User: The target is a YCII-related domain-containing protein: MEPSGIIFAALDCDAAVIEDWNRWYDLEHTPPNVMLEGVMLSNRYVATPELHAARQTADGSPFGGGRASFITVYTLTGDPQIAFDDMSTLRERLIDTGRMAFPEDQKAVREGDCFQSVDAFVSSPTKLVPKDVPFVGHTGVVIRHRRGGDEESLARAARLVDLDFVHGVWSLTSRLREGLDMDMVFVEGDAAEAARTMRAVEPADGATEVLVDAPYDRINPMHYPWADSIRNSELPKTVAL

The starting minibinder is: MSPEFRERRKKQKRQYQYDLQKAIRRLRYLERNGKDEDDQREIENLRLVIELYNVMIEYIEEFL

Computed backbone of the complex, before any changes:
């Protein structure tokens, strides 16, 4: 089975319930979703205050204003649209039976999308092939959303594998929002520094609109040592928009 | 459910069962022999991942 794309969600919860919401996510939300035939695995990510400070977003982005502290990525096989629809159907069924429920006023979906794979790149000295990129071990990710730039934007993404902290790059295009492209850059070490270095060595050209450039740390399921740093920060305390 | 998908789920279950037993053995060792704050932190972490592995096994069994 080969990876074909992702289901992508950007999310928040109230500061008071960070551990409860993340525990609910790891125990009740993710497990049934990864049972779907079109879903290969999942990863979740968090932006601490330091990671938020390293972010760049376009005006009006749902990633701005201290929002989108959490990302969920489901790696897909087969037609990404089928997996997206199946996940929606499963969610409705589980909610109808009293499963996968969390207080709606304490959480928010900032963005949900389905992206199809365009290309993948691995660093030259690895024994990995491009299709292995979604499965590579990593401590963090840099998420970029972009429009325009075409082949030059993809070439810039490909060159990021020359950085010693980059394990791989996965470039994708939205199935739901025409012309929206995404890069997932899988990194080791300090994700904030990774994002800054990437922007310095491969700056976007004038033909490319960068909507989001955001580093995240990978969540180790059930372990949320960063919760207090988020709760005790200047980030929003509630999901109310 | 395709036969290939069913076999993928069975393989996943075996892997989670293996990881679960490994975690339980490590937990029991630390409960008897743990000495410092790092050992206590590992005990707490093992209990959490054991819960997760059990949940995953239960979902796999439900979907099989």
């Amino acid at each position: 089975m080969e990876p074909s794309g992702i289901i992508f969600a950007a999310l928040d919860c109230d500061a008071a319930v960070i551990e409860d919401w993340n525990r609910w996510y790891d125990l009740e939300h993710t497990p049934p979703n990864v049972m779907l035939e079109g879903v290969m695995l999942s990863n979740r990510y968090v932006a601490t205050p330091e990671l938020h400070a390293a972010r760049q977003t376009a005006d009006g982005s749902p990633f701005g204003g201290g929002r989108a502290s959490f990302i969920t990525v489901y790696t897909l096989t087969g037609d990404p649209q089928i997996a997206f629809d199946d996940m929606s159907t499963l969610r409705e069924r589980l909610i109808d039976t009293g499963r996968m429920a969390f207080p709606e006023d304490q959480k928010a979906v900032r963005e949900g999308d389905c992206f199809q794979s365009v290309d993948a790149f691995v660093s030259s000295p690895t024994k990995l092939v491009p299709k292995d990129v979604p499965f590579v071990g990593h401590t963090g990710v840099v998420i970029r959303h972009r429009r325009g730039g075409d082949e030059e934007s993809l070439a810039r993404a490909a060159r990021l594998v020359d950085l010693d902290f980059v394990h791989g790059v996965w470039s994708l295009t939205s199935r739901l929002r025409e012309g929206l492209d995404m890069d997932m850059v899988f990194v080791e070490g300090d994700a904030a520094e990774a994002a800054r270095t990437m922007r310095a060595v491969e700056p976007a050209d004038g033909a490319t609109e960068v909507l989001v450039d955001a580093p995240y740390d990978r969540i180790n399921p059930m372990h949320y040592p960063w919760a207090d740093s988020i709760r005790n920060s200047e980030l929003p305390k509630t999901v109310a928009l | 459910m395709s036969p290939e998908f069913r076999e993928r789920r069975k393989k996943q279950k075996r892997q989670y069962q293996y990881d679960l037993q490994k975690a339980i053995r490590r937990l029991r060792y630390l409960e008897r022999n743990g000495k410092d704050e790092d050992d206590q932190r590992e005990i707490e972490n093992l209990r959490l991942v054991i819960e997760l592995y059990n949940v995953m096994i239960e979902y796999i069994e439900e979907f099989l």

How does it sit?

Expert: It lays two helices against the target. On the first, Phe5, Arg8 and Arg9 meet target Met1 and the stretch from Val34 to Glu37. The second runs from target Met222 and His223 across a largely nonpolar patch formed by Leu27, Pro31, Pro32 and Met35. All structures and effects on binding here are computed, not measured.

User: What happens with phenylalanine in place of Met56?

Expert: Met56, on the second helix, rests against target Pro31. The predicted effect is strongly negative. The mutant cannot be placed reliably on the target, so its contacts are unknown; a rigid ring may not fit where the flexible methionine does.

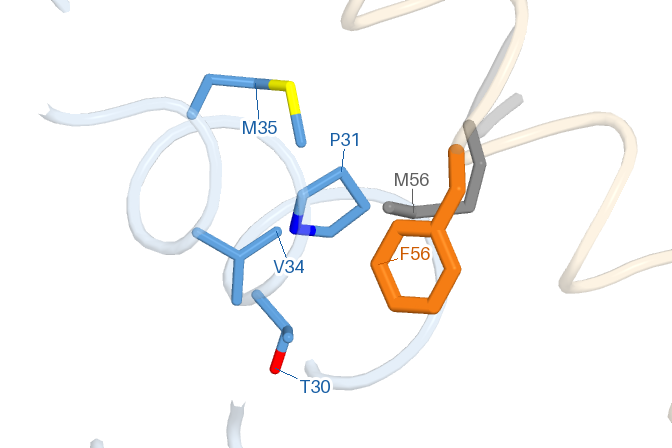
Phenylalanine in place of Met56 near target Pro31, Val34 and Met35, with the old side chain gray, the new one orange and target residues blue. In every panel, a dashed line is a polar contact in that particular model; the text counts only contacts that most of the models share.

User: And tyrosine in place of Leu52, with arginine in place of Glu62?

Expert: On the same helix, Leu52 touches target Leu27 and Met222, while Glu62 forms a salt bridge with target Arg99. This mutant is far superior by the score and becomes the current lead. Tyr52 keeps the leucine's partners and adds target Asp26 and Pro221. Arg62 puts a like charge beside target Arg99, so the broader tyrosine packing is the likelier benefit, though neither substitution is tested alone.

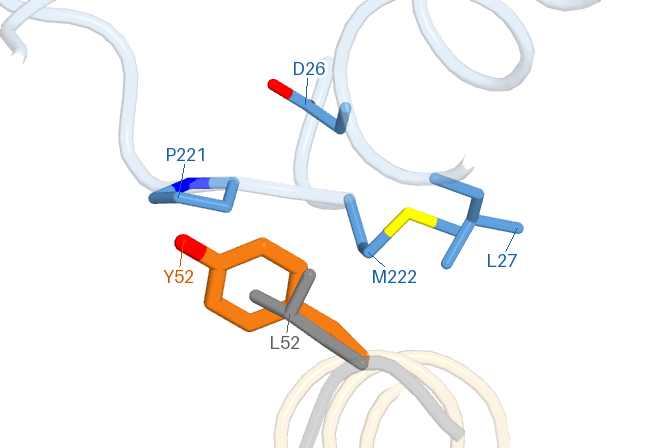
Tyrosine in place of Leu52, with target Asp26, Leu27, Pro221 and Met222.

User: What about lysine in place of Arg8?

Expert: In the current lead, Arg8 lies against target Met1 and Met40 and hydrogen-bonds to the latter's backbone. Predicted binding is reduced, so arginine stays. Lysine makes the same contacts, which leaves the drop unexplained.

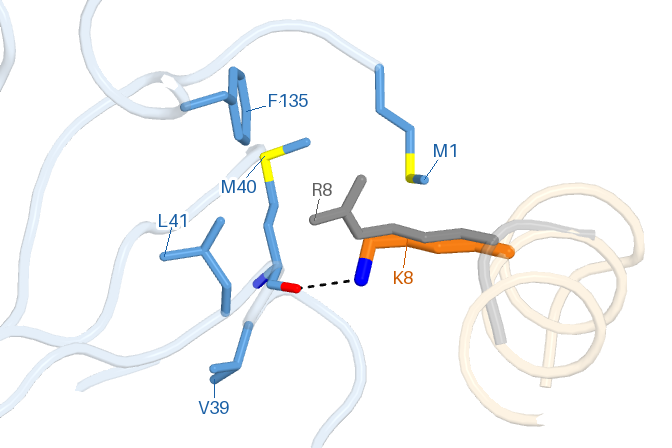
Lysine in place of Arg8, near target Met1, Met40 and Phe135.

User: Valine in place of Ile60?

Expert: Ile60, late in the second helix, contacts target Met35. The mutant is expected to be a much weaker binder and is set aside. Valine still reaches that methionine, but binder Phe5 loses target Met1 and Gly38. Perhaps the shorter side chain alters how the whole binder settles.

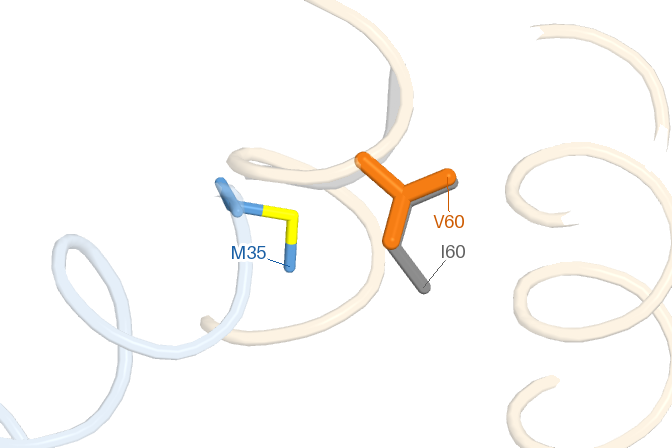
Valine in place of Ile60, beside target Met35.

User: How does methionine fare in place of Phe5?

Expert: Phe5 now covers target Met1, Glu37, Gly38, Val39 and Thr77, all in loops. Predicted binding is improved, making this the current lead. Met5 touches only target Met1 here, so the contacts do not account for the gain; a flexible chain may suit these loops better.

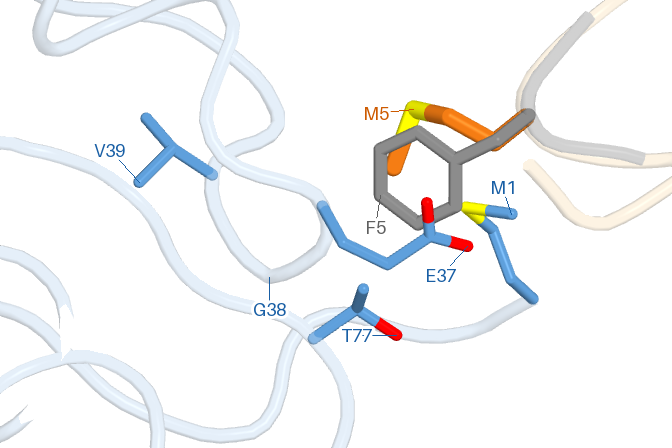
Methionine in place of Phe5, with target Met1, Glu37, Gly38, Val39 and Thr77.

User: Leucine in place of Ile60?

Expert: Ile60 still sits on target Met35. Predicted binding is essentially unchanged, and isoleucine stays. Leucine holds that contact, although binder Arg9 loses its own with the same methionine. Given the valine result, size seems to matter more here than branching.

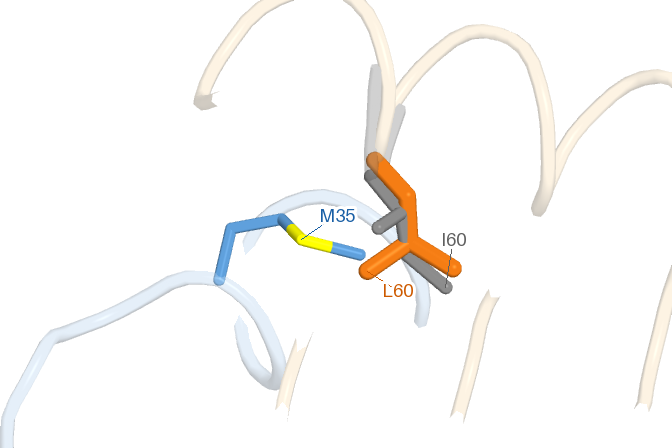
Leucine in place of Ile60, beside target Met35.

User: What about tryptophan in place of Arg8?

Expert: Arg8 now leans on target Met40 and bonds to its backbone. The predicted effect is positive, and this mutant becomes the current lead. Trp8 preserves both interactions and also meets target Met1 and Phe135. Its ring probably helps by offering a broad nonpolar face along with a hydrogen-bond donor.

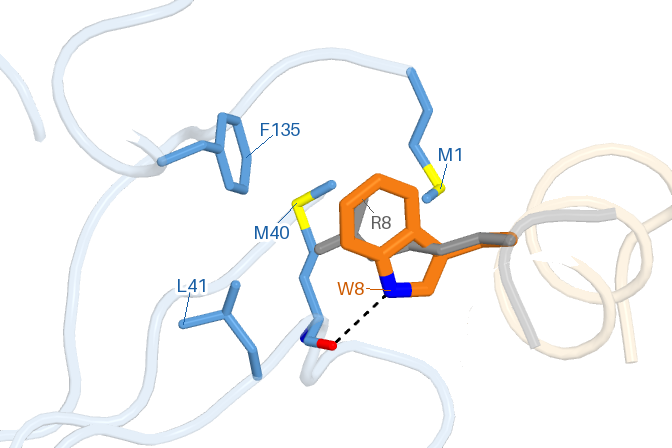
Tryptophan in place of Arg8, with target Met1, Met40, Leu41 and Phe135.

User: Aspartate in place of Val49, together with valine in place of Phe63?

Expert: On the second helix, Val49 only grazes target Pro221 and Met222, while Phe63 rests on target Met35. The mutant is expected to be a stronger binder, and both substitutions carry forward. Asp49 hydrogen-bonds to target His223, Val63 retains the methionine contact, and binder Glu51 gains a salt bridge with target Arg23. These polar links may outweigh contacts lost by binder Asn45 and Tyr52, but the credit cannot be divided between the substitutions.

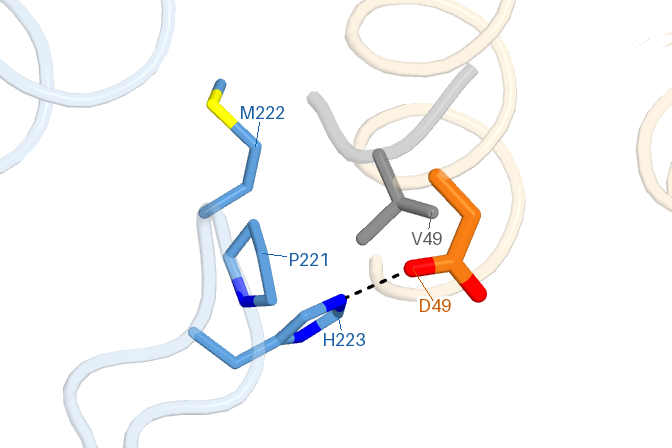
Aspartate in place of Val49, near target Pro221, Met222 and His223.

User: Glycine in place of Leu48, plus phenylalanine in place of Tyr59?

Expert: Leu48 touches target Met222 and His223. Further along that helix, Tyr59 lies over target Pro31, Pro32 and Met35 and hydrogen-bonds to target Arg99. The mutant is about level by the score, so the current lead stands. Gly48 makes little contact, and Phe59 keeps the packing without the bond. Neither the leucine side chain nor the hydroxyl appears essential.

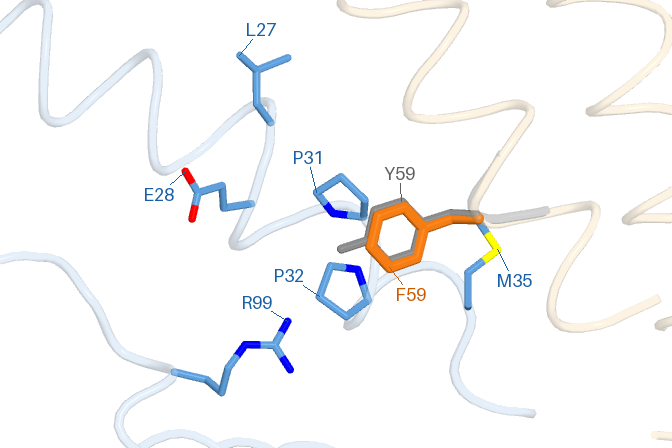
Phenylalanine in place of Tyr59 in the double mutant, with target Pro31, Pro32, Met35 and Arg99.

User: And phenylalanine in place of Tyr59 alone?

Expert: This removes just the hydroxyl that bonds to target Arg99. The predicted effect is neutral, and tyrosine stays. The ring still covers target Pro31, Pro32 and Met35, suggesting that packing is this position's main contribution.

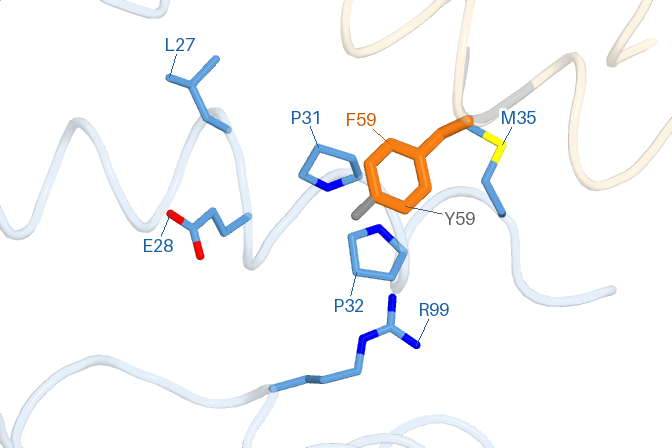
Phenylalanine in place of Tyr59, near target Pro31, Pro32, Met35 and Arg99.

User: Aspartate in place of Leu48?

Expert: Leu48 lies against the target loop at Met222 and His223. Predicted binding is about the same, so leucine remains. Asp48 keeps target Met222 and trades the histidine contact for a salt bridge with target Arg23. As with glycine, the position looks tolerant.

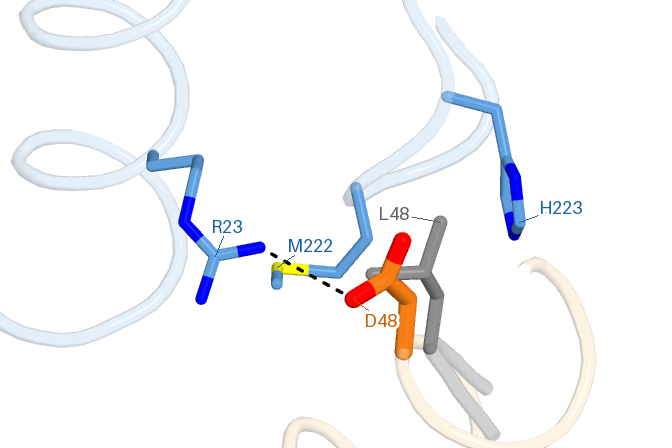
Aspartate in place of Leu48, with target Arg23, Met222 and His223.

User: What of aspartate in place of Ser2, with alanine in place of Val63?

Expert: Ser2, just before the first helix, bonds to target Glu37 through both backbone and side chain; Val63 touches target Met35. The mutant is neither superior nor inferior by the score and is not kept. Asp2 retains the backbone bond and Ala63 still reaches the methionine, which may be all these end positions need.

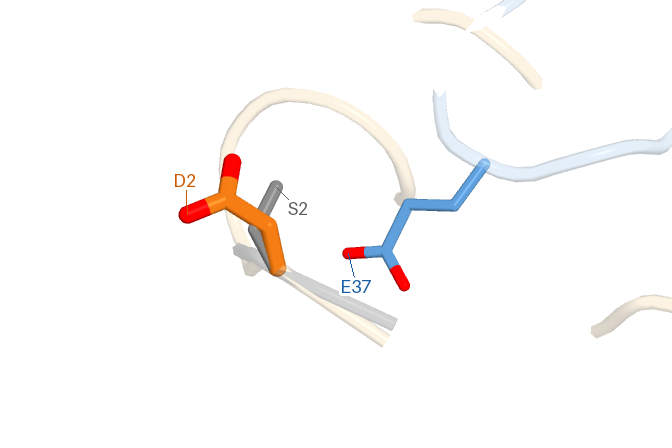
Aspartate in place of Ser2, beside target Glu37.

User: Isoleucine in place of Met5, with glutamine in place of Tyr59?

Expert: Met5 now contacts target Met1, Glu37 and Gly38, and Tyr59 spans target Pro31, Pro32, Met35 and Arg99. By the score, this mutant is far inferior, and the current lead holds. The binder shifts: Ile5 lands on target Leu128, Asp132 and Phe135, and Gln59 on target Val34, Met35 and the Met40 backbone. Losing the ring over the prolines could unseat it, but the isoleucine may also be responsible.

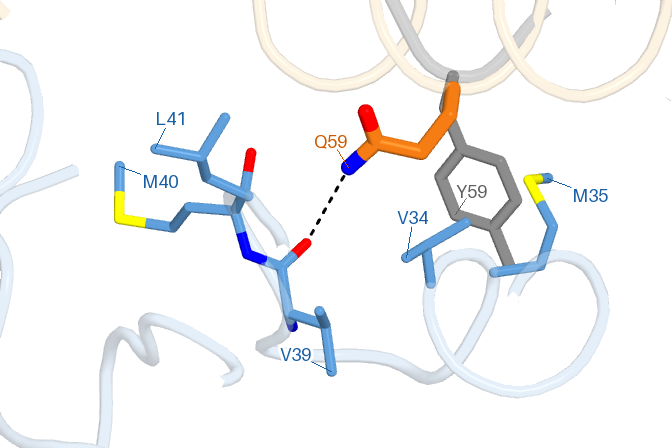
Glutamine in place of Tyr59, with the old binder laid onto the new pose, near target Val34, Met35 and Met40.

User: Proline in place of Arg9?

Expert: Arg9 hydrogen-bonds to the target backbone at Val34, Leu36 and Val39 and touches target Met35. The predicted effect is negative, so arginine stays. Pro9 finds no consistent partner, and binder Ser2 and Gln12 lose their bonds to the target too. Proline cannot donate hydrogen bonds and probably also distorts the first helix.

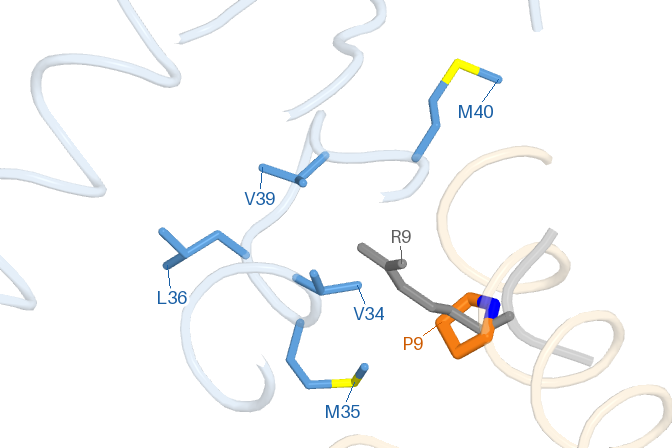
Proline in place of Arg9, with target Val34, Met35, Leu36, Val39 and Met40.

User: Glutamine in place of both Glu4 and Met56?

Expert: Glu4, on the first helix, touches target Met1, and Met56 meets target Pro31. Predicted binding is effectively unchanged, and neither substitution is kept. Gln4 holds its contact, while Gln56 only brushes target Asp26 and Pro31. The earlier trouble with phenylalanine therefore probably reflects bulk or shape more than a need for methionine.

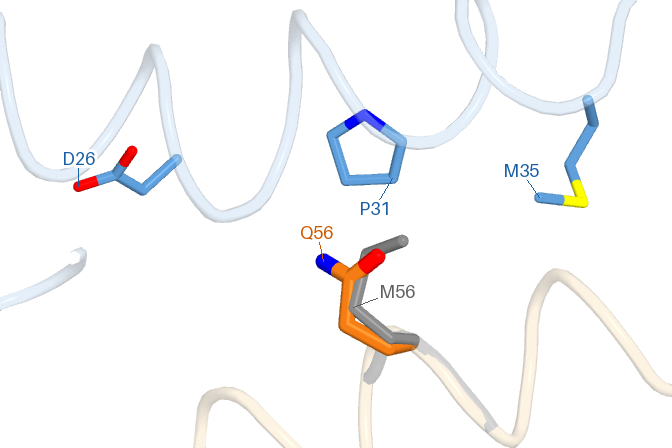
Glutamine in place of Met56, near target Asp26, Pro31 and Met35.

User: Which design ranks highest overall?

Expert: The current lead, carrying Met5, Trp8, Asp49, Tyr52, Arg62 and Val63. It is far superior to the start by the score, and its interface is confidently predicted.

Its sequence is: MSPEMREWRKKQKRQYQYDLQKAIRRLRYLERNGKDEDDQREIENLRLDIEYYNVMIEYIERVL

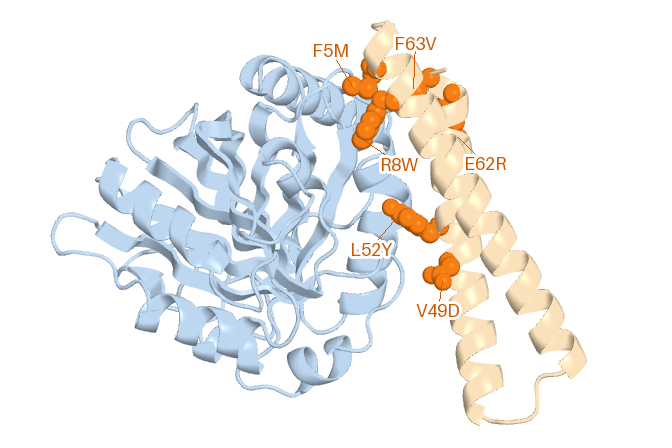
The final complex, with the target pale blue, the binder pale orange and side chains that differ from the start as orange spheres.

User: What does this target want from a binder?

Expert: On the first helix, the predictions favor methionine over phenylalanine at position 5, tryptophan at 8 against target Met1, Met40 and Phe135, and arginine at 9 to bond with the target backbone.

On the second, they favor an aromatic ring at 59 over target Pro31 and Pro32, and isoleucine or leucine at 60 against target Met35. Tyrosine at 52 and aspartate at 49 appear to suit the target loop from Pro221 to His223, though each is seen only alongside another substitution. Binder positions 2, 4, 48 and 63 seem permissive.

The predictions argue against lysine at 8, proline at 9, phenylalanine at 56, valine at 60, and isoleucine at 5 combined with glutamine at 59.